The target is a DUF4325 domain-containing protein from Methylacidimicrobium. Its site is a largely helical surface bordered by a strand, with hydrophobic side chains lying among charged ones, and the binder is a nanobody.

Target sequence: MTHEFFMKELFGCFLADGDQANAFRFNEVEAKTSLGSLIVFDFEGVTNMTESFSNALFGNLAEDHPFDLIDRVRFKNCSPLIRGFLVSAVSHGIERGKRLARSE

Starting nanobody: QVQLQESGGGLVQAGGSLRLSCAASGSILSILKMDWDRQAPGKQRELVATIIANGTTNYADSVKGRFTISRDNAKNTVYLQMNSLKPEDTAVYYCNAKAFSPRDPMGEYWGQGTQVTVSS

Folding the sequences together gives this model.
Amino acid sequence: MTHEFFMKELFGCFLADGDQANAFRFNEVEAKTSLGSLIVFDFEGVTNMTESFSNALFGNLAEDHPFDLIDRVRFKNCSPLIRGFLVSAVSHGIERGKRLARSE
Amino acid sequence: QVQLQESGGGLVQAGGSLRLSCAASGSILSILKMDWDRQAPGKQRELVATIIANGTTNYADSVKGRFTISRDNAKNTVYLQMNSLKPEDTAVYYCNAKAFSPRDPMGEYWGQGTQVTVSS
């Protein structure tokens, strides 16, 4: 099943509140990906985002559930600025999830 | 465009080894995951091995202990070291990537495939 989240409708044009992002990640996003759902984040009308928001939602999802993010999450209507926040948050989140005892 | 190129396939005797390479090129912002899949004649494509950006790996049960996936971040290249090869490993091997690119922030890309043939 595909669930689409319209980020401007949910949070406004400036995605800034990391506490809201964290609650949304836990209550809505992870709840759906754990059931095998596809998630689409639509950024139409979103003009900016903070590192706090992008890390709380996308960075932490990438850290805790990298395979769910990579396999089940898609992004639509991203400005170059929003894309930059996404790349940074997701890439750093995946790296933070690295296990210290892992053999490479 | 992101492009993937496999190499290293060929004919090898049972018990032998091969090392496959998958080089990624083009407009790549970040590679999040690289997979090796294979498809034998008349069979469905199956996942063989996966590696994500932080080095986490997974393997199909049929290849555990014999195959090793690894990544060279400096070259945007992923390898599949295949040891103790068996005739049932004969297949076309494909690499697949999930990556950020300027065109698509979670794009999926496939290589053309490389033939591996294991003779008895």

Residues are numbered sequentially along each chain, not by an antibody scheme. All structures and binding effects here are computed, and would need experiments to confirm them. The starting nanobody is our first lead.

## K98P/S101N in CDR3

How does K98P/S101N stack up against the current lead? It is predicted to fall far behind. In the lead, binder Lys98 rests against target Ile70 and forms a salt bridge with Asp71, while binder Ser101 only grazes target Arg83. The variant has no reliable pose. Proline cannot keep that bridge and may distort the loop's base, though the two replacements are not tested separately.

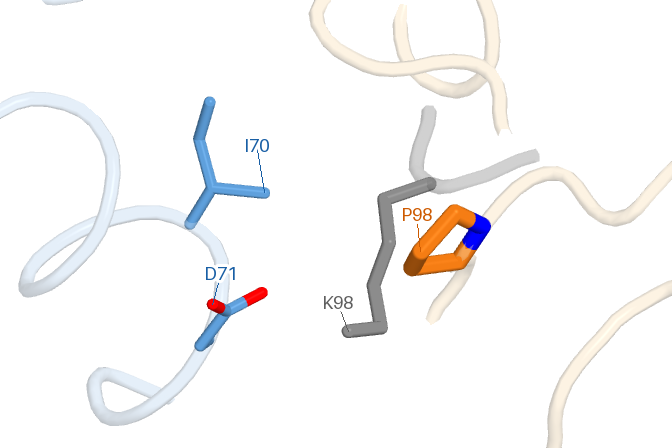
K98P overlaid on the earlier pose, with the old side chain gray, the new one orange, and target Ile70 and Asp71 blue. In every panel, a dashed line is a polar contact in that particular model; only those that persist from model to model count as bonds in the text.

## D104Y in CDR3

Is the D104Y variant predicted to bind more strongly? No, it appears comparable, and the lead stays. Binder Asp104 hardly reaches target Arg83, and tyrosine finds no lasting partner, although binder Pro105 gains contact with target Cys78. A side chain so peripheral probably has little to lose.

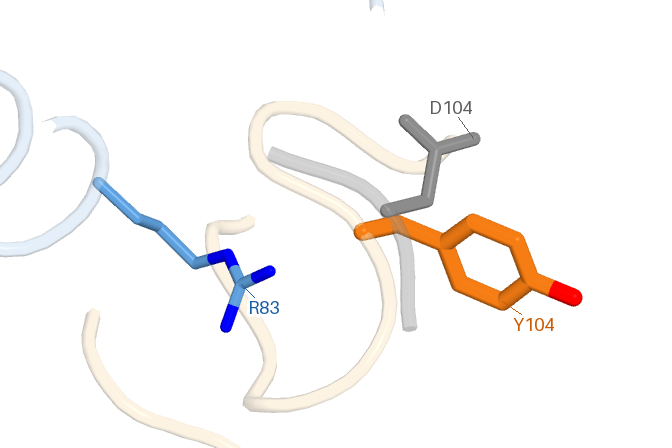
D104Y with target Arg83.

## T50G/N54I in CDR2

What does T50G/N54I do to binding? Predicted binding becomes much weaker. Binder Thr50 only brushes target Phe67, but binder Asn54 hydrogen-bonds to the backbone of target Ile94 and lies against that residue and the target's Lys98. No dependable pose emerges. Isoleucine's side chain cannot make that bond, and glycine may loosen the nanobody's strand.

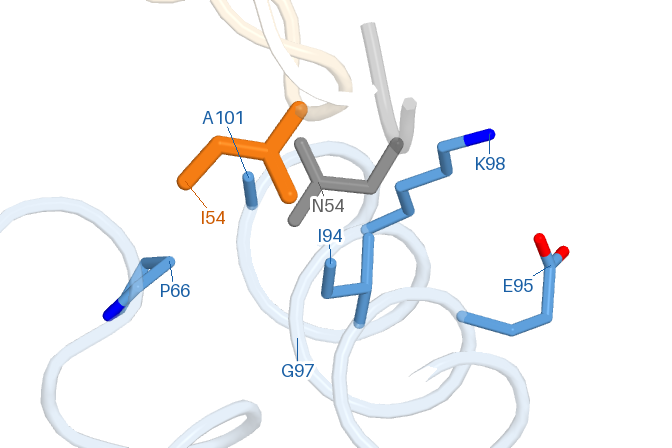
N54I with target Ile94, Glu95, Lys98 and their neighbours.

## G55F/D104E/P105E across two loops

Should we worry about G55F/D104E/P105E? Yes, binding is predicted to worsen sharply. Binder Gly55 and Asp104 offer little contact, whereas Pro105 sits against target Phe75 and Arg83. The variant cannot be placed with confidence. A charge beside the aromatic ring may be costly, as may losing glycine's backbone freedom.

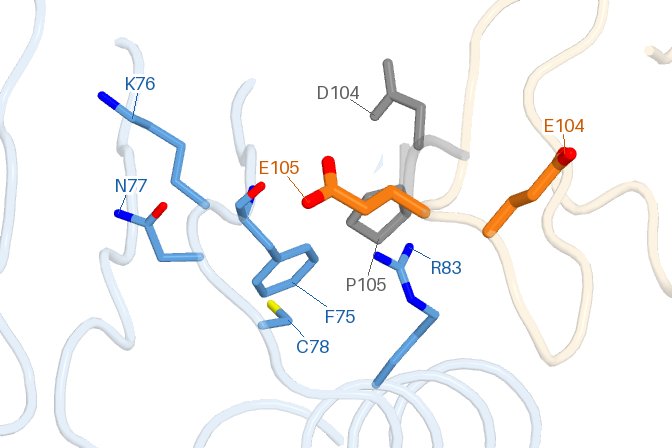
D104E/P105E overlaid on the earlier pose, near target Phe75, Cys78 and Arg83.

## L32K/N54H across two loops

How would we characterise L32K/N54H? Its computed effect is strongly unfavourable. Binder Leu32 nestles among target Ile70, Val90 and Ile94, and binder Asn54 supplies its hydrogen bond. Without a trustworthy new pose, we can only infer that lysine suits this oily patch poorly, or that histidine misses the bond's geometry.

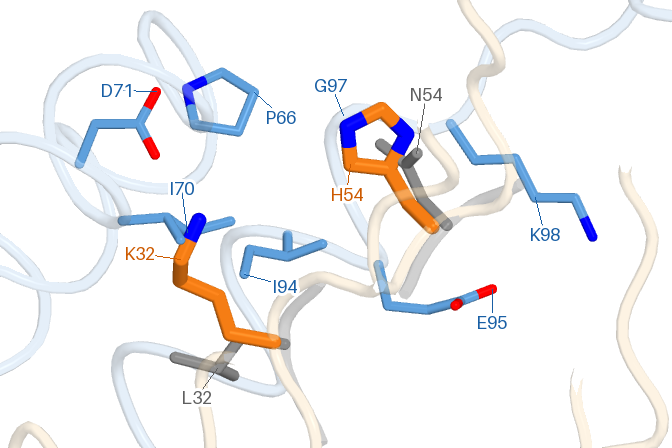
L32K/N54H overlaid on the earlier pose, near target Ile70, Ile94 and Lys98.

## M106F in CDR3

Where does M106F stand against the current lead? Far behind, by prediction. Binder Met106 touches target Phe75, and phenylalanine reaches target Leu69 and Ile70 as well. The contacts do not explain the loss; perhaps a rigid ring fits less comfortably than flexible methionine.

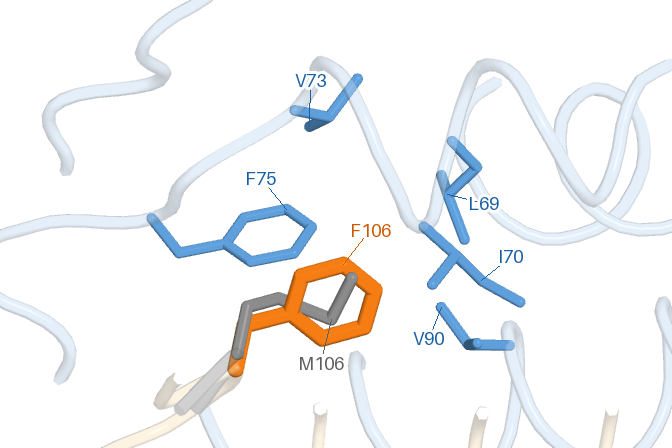
M106F with target Leu69, Ile70, Val73, Phe75 and Val90.

## I52K/G55A/F100N across two loops

Is I52K/G55A/F100N expected to bind more tightly? No, much more weakly. Binder Ile52 covers target Pro66, Phe67 and Ile70; lysine keeps Phe67 and forms a salt bridge with Asp71. Binder Phe100 covers target Phe75, Val87 and Val90; asparagine instead meets Ser91 and hydrogen-bonds to the Val87 backbone. Binder position 55 still has no steady partner.

The pose shifts, making some fresh contacts but breaking the hydrogen bonds from binder Ser30 to target Ser91 and from binder Asn54 to target Ile94. New polar contacts apparently cannot repay these losses.

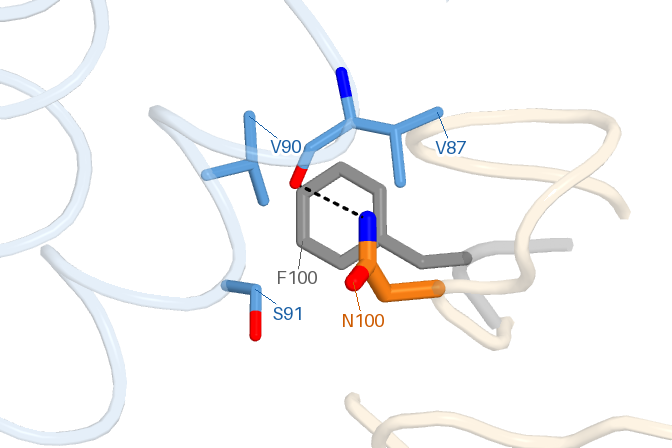
F100N with target Val87, Val90 and Ser91, the old binder overlaid on the new pose.

## L32F/A53V across two loops

What follows from L32F/A53V? Modelled binding weakens greatly. Binder Leu32 already occupies a hydrophobic patch, while Ala53 skims target Ile94 and Glu95. Both replacements add bulk, so crowding is plausible, but there is no convincing pose to check.

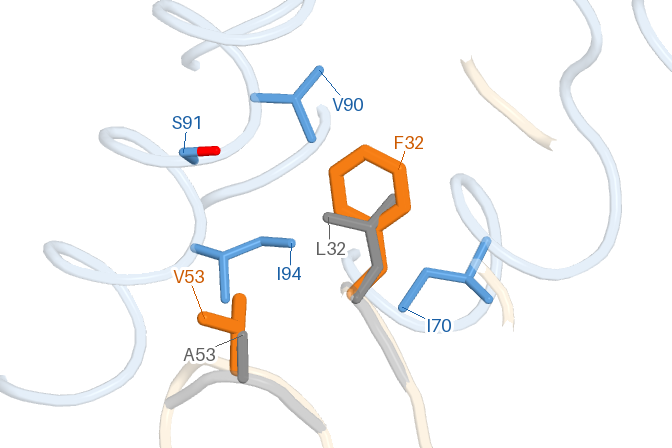
L32F/A53V with target Ile70, Val90, Ser91 and Ile94.

## I52L/R103Q across two loops

Might I52L/R103Q wreck binding? No, predicted binding is about the same, and the lead is retained. Binder Leu52 keeps target Pro66 and Phe67 but loses Ile70, while binder Gln103 gives up arginine's faint contact with target Arg83. Binder Leu29 also gains target Val87. Similar hydrophobic chemistry at position 52 probably preserves enough of the fit.

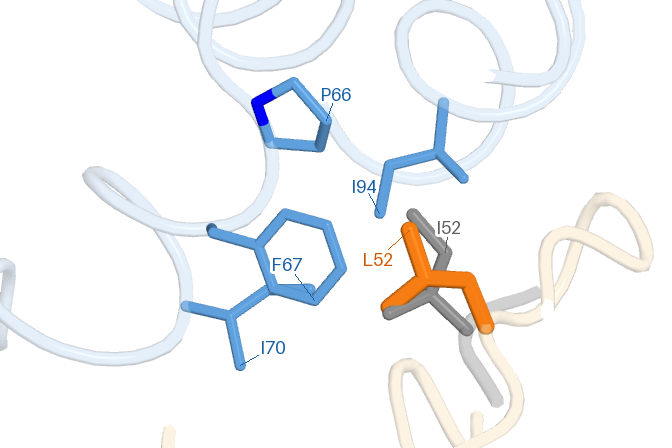
I52L with target Pro66, Phe67, Ile70 and Ile94.

## N54D/M106Y across two loops

What kind of effect does N54D/M106Y have? A very unfavourable one is predicted, with no credible pose. Unlike binder Asn54, aspartate cannot donate a side-chain hydrogen bond to the target backbone. Tyrosine replaces binder Met106, beside target Phe75, with another rigid ring. Either could be responsible.

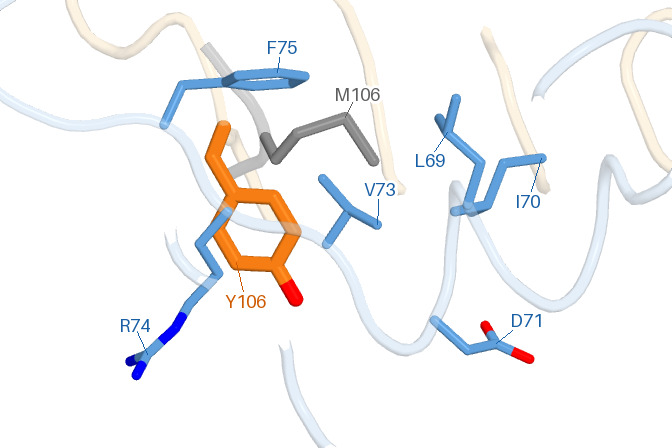
M106Y overlaid on the earlier pose, near target Leu69, Ile70 and Phe75.

## K98R in CDR3

How does K98R compare with the current lead? It is predicted to come out ahead, and becomes the lead. Binder Arg98 still lies against target Ile70, but loses lysine's salt bridge to Asp71 and approaches the target's positively charged Arg74. These contacts do not explain the gain, although arginine's broad, flat end may pack better.

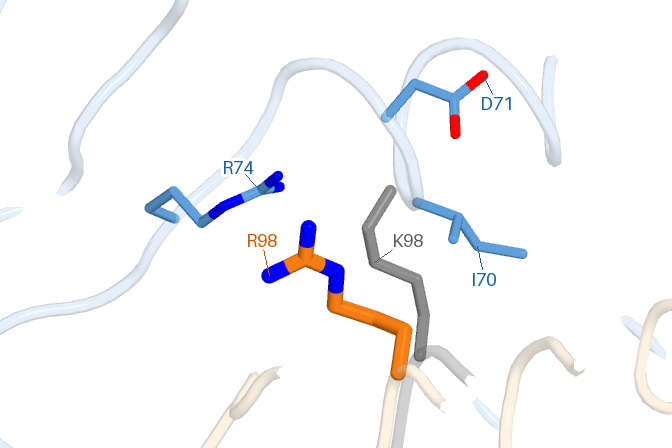
K98R with target Ile70, Asp71 and Arg74.

## I52V/T56K/N58F in CDR2

Is I52V/T56K/N58F predicted to strengthen binding? No, it appears far weaker. Binder Ile52 and Thr56 both lean on target Phe67, which binder Asn58 just reaches. The new pose is uncertain, but shortening one side chain while adding charge and bulk nearby may spoil the fit around that ring.

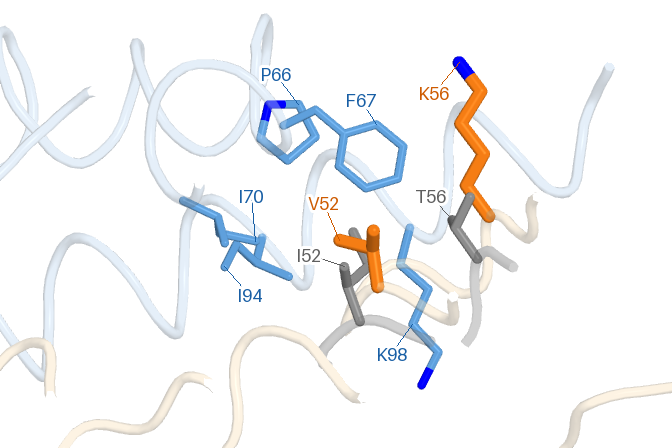
I52V/T56K with target Pro66, Phe67, Ile70 and their neighbours.

## F100L/S101T in CDR3

What consequence does F100L/S101T have? Computed binding becomes much weaker. In the current lead, binder Phe100 spans target Phe75, Leu86, Val87 and Val90; leucine reaches only Val87 and Ser91. Binder Thr101 loses serine's light touch on target Arg83, and the hydrogen bonds from binder Ser30 and Asn54 disappear. Leucine may be too small for this patch.

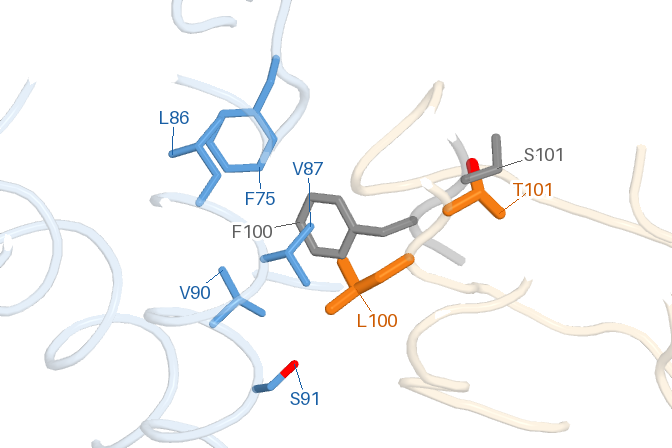
F100L/S101T with target Phe75, Leu86, Val87, Val90 and Ser91.

## S30K/A53S/S101T across three loops

Is S30K/A53S/S101T cause for concern? No, it is predicted to enhance binding, and all three replacements join K98R in the lead. Binder Lys30 trades serine's hydrogen bond with target Ser91 for a glancing contact, while binder positions 53 and 101 remain marginal. Binder Arg98 gains packing against target Arg74, and binder Pro105 loses target Arg83. The contacts offer no clear explanation, and no single replacement can take the credit.

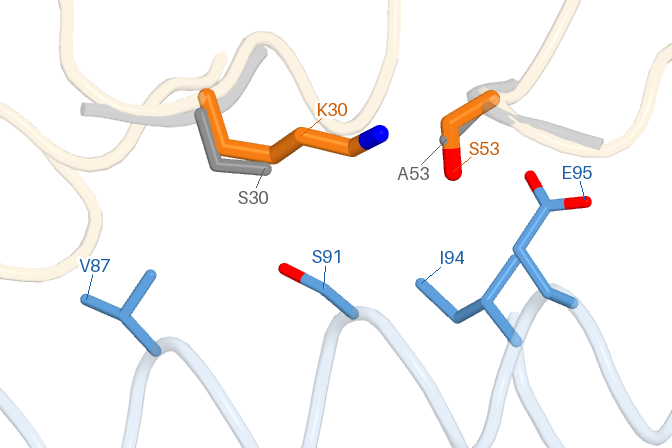
S30K/A53S with target Val87, Ser91, Ile94 and Glu95.

## N54Y in CDR2

How does N54Y fare against the current lead? The prediction puts it far behind. Tyrosine meets target Ser91, Glu95 and Lys98, and its backbone hydrogen-bonds to that lysine, but asparagine's bond and packing with target Ile94 are gone. Binder Arg98 also loses its packing against target Arg74. This lone replacement suggests that a small, well-placed amide matters more here than bulk.

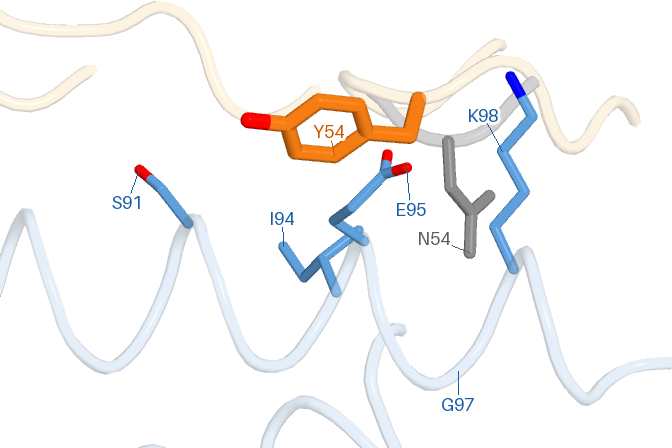
N54Y with target Ser91, Ile94, Glu95, Gly97 and Lys98.

## I52L/S53R/F100L across two loops

Should we expect I52L/S53R/F100L to bind more strongly? No, it is predicted to bind far more weakly. Binder Arg53 turns a faint contact with target Glu95 into a salt bridge, but binder Leu52 loses target Ile70, and binder Leu100 retains only target Val87. Elsewhere CDR1 gains packing, while binder Asn54 and Arg98 lose some. Shared with an earlier loss, F100L is a likely suspect, though it is not isolated.

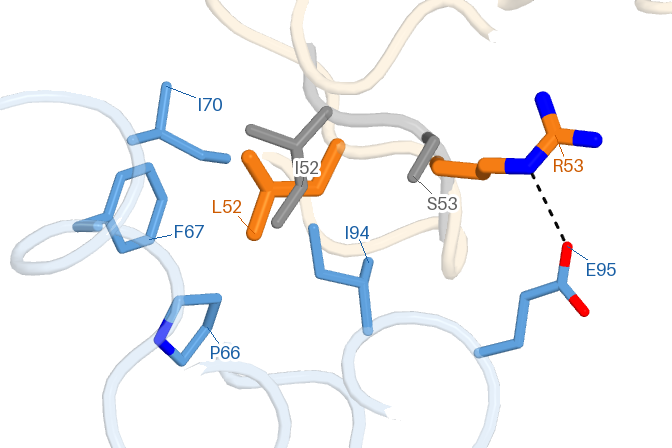
I52L/S53R with target Pro66, Phe67, Ile70, Ile94 and Glu95.

## D104E/P105L in CDR3

What does D104E/P105L mean for binding? Predicted binding becomes stronger, and both replacements are kept. Binder Leu105 holds target Phe75, as proline does, and also reaches Arg83. Binder Glu104 now grazes that arginine, and the backbone of binder Thr101 hydrogen-bonds to it. A closer fit here may outweigh the lost contacts of binder Leu32 with target Val90 and binder Phe100 with target Leu86.

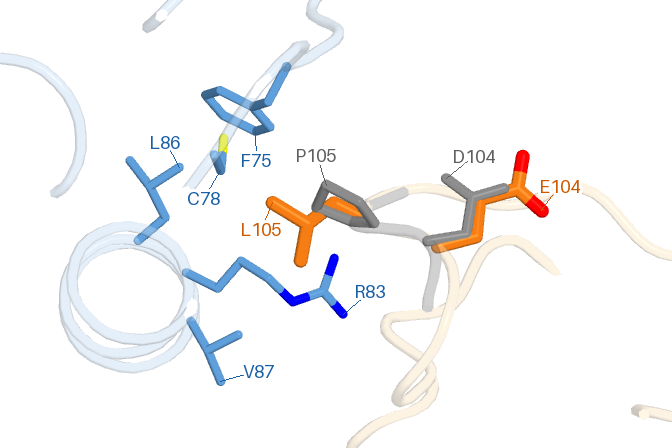
D104E/P105L with target Phe75, Cys78, Arg83, Leu86 and Val87.

## What this target wants

The best design carries S30K/A53S/K98R/S101T/D104E/P105L. It is predicted to bind far better than the start, with a confidently modelled interface.

Final nanobody: QVQLQESGGGLVQAGGSLRLSCAASGSILKILKMDWDRQAPGKQRELVATIISNGTTNYADSVKGRFTISRDNAKNTVYLQMNSLKPEDTAVYYCNARAFTPRELMGEYWGQGTQVTVSS

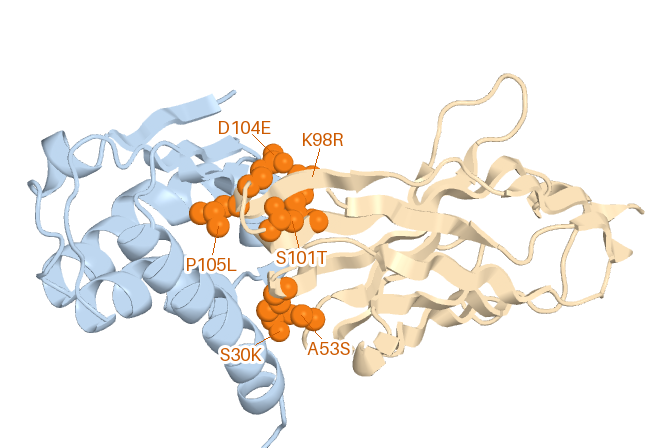
The final complex, with the target pale blue, the binder pale orange and side chains that differ from the start as orange spheres.

The predictions favour well-fitted hydrophobic cover. Binder Leu32, Ile52 and Thr56 share the target's Pro66, Phe67 and Ile70 patch. Aromatic binder Phe100 covers target Val87 and Val90, while aliphatic Leu105 and flexible Met106 of the binder meet target Phe75.

Around this core, they favour a small amide at binder position 54 for the target's Ile94 backbone, and arginine over lysine at binder position 98. The backbones of binder Thr101 and Pro102 hydrogen-bond to target Arg83. Binder Lys33 keeps a salt bridge with target Asp71, though no variant tests it.

They discourage rings at binder position 106 and replacing Asn54. Less certainly, because the replacements come in groups, they also discourage shrinking Phe100, proline at 98, and added charge at 32, 52, 56 or 105. An extra contact or salt bridge is no guarantee of better predicted binding when the surrounding fit suffers.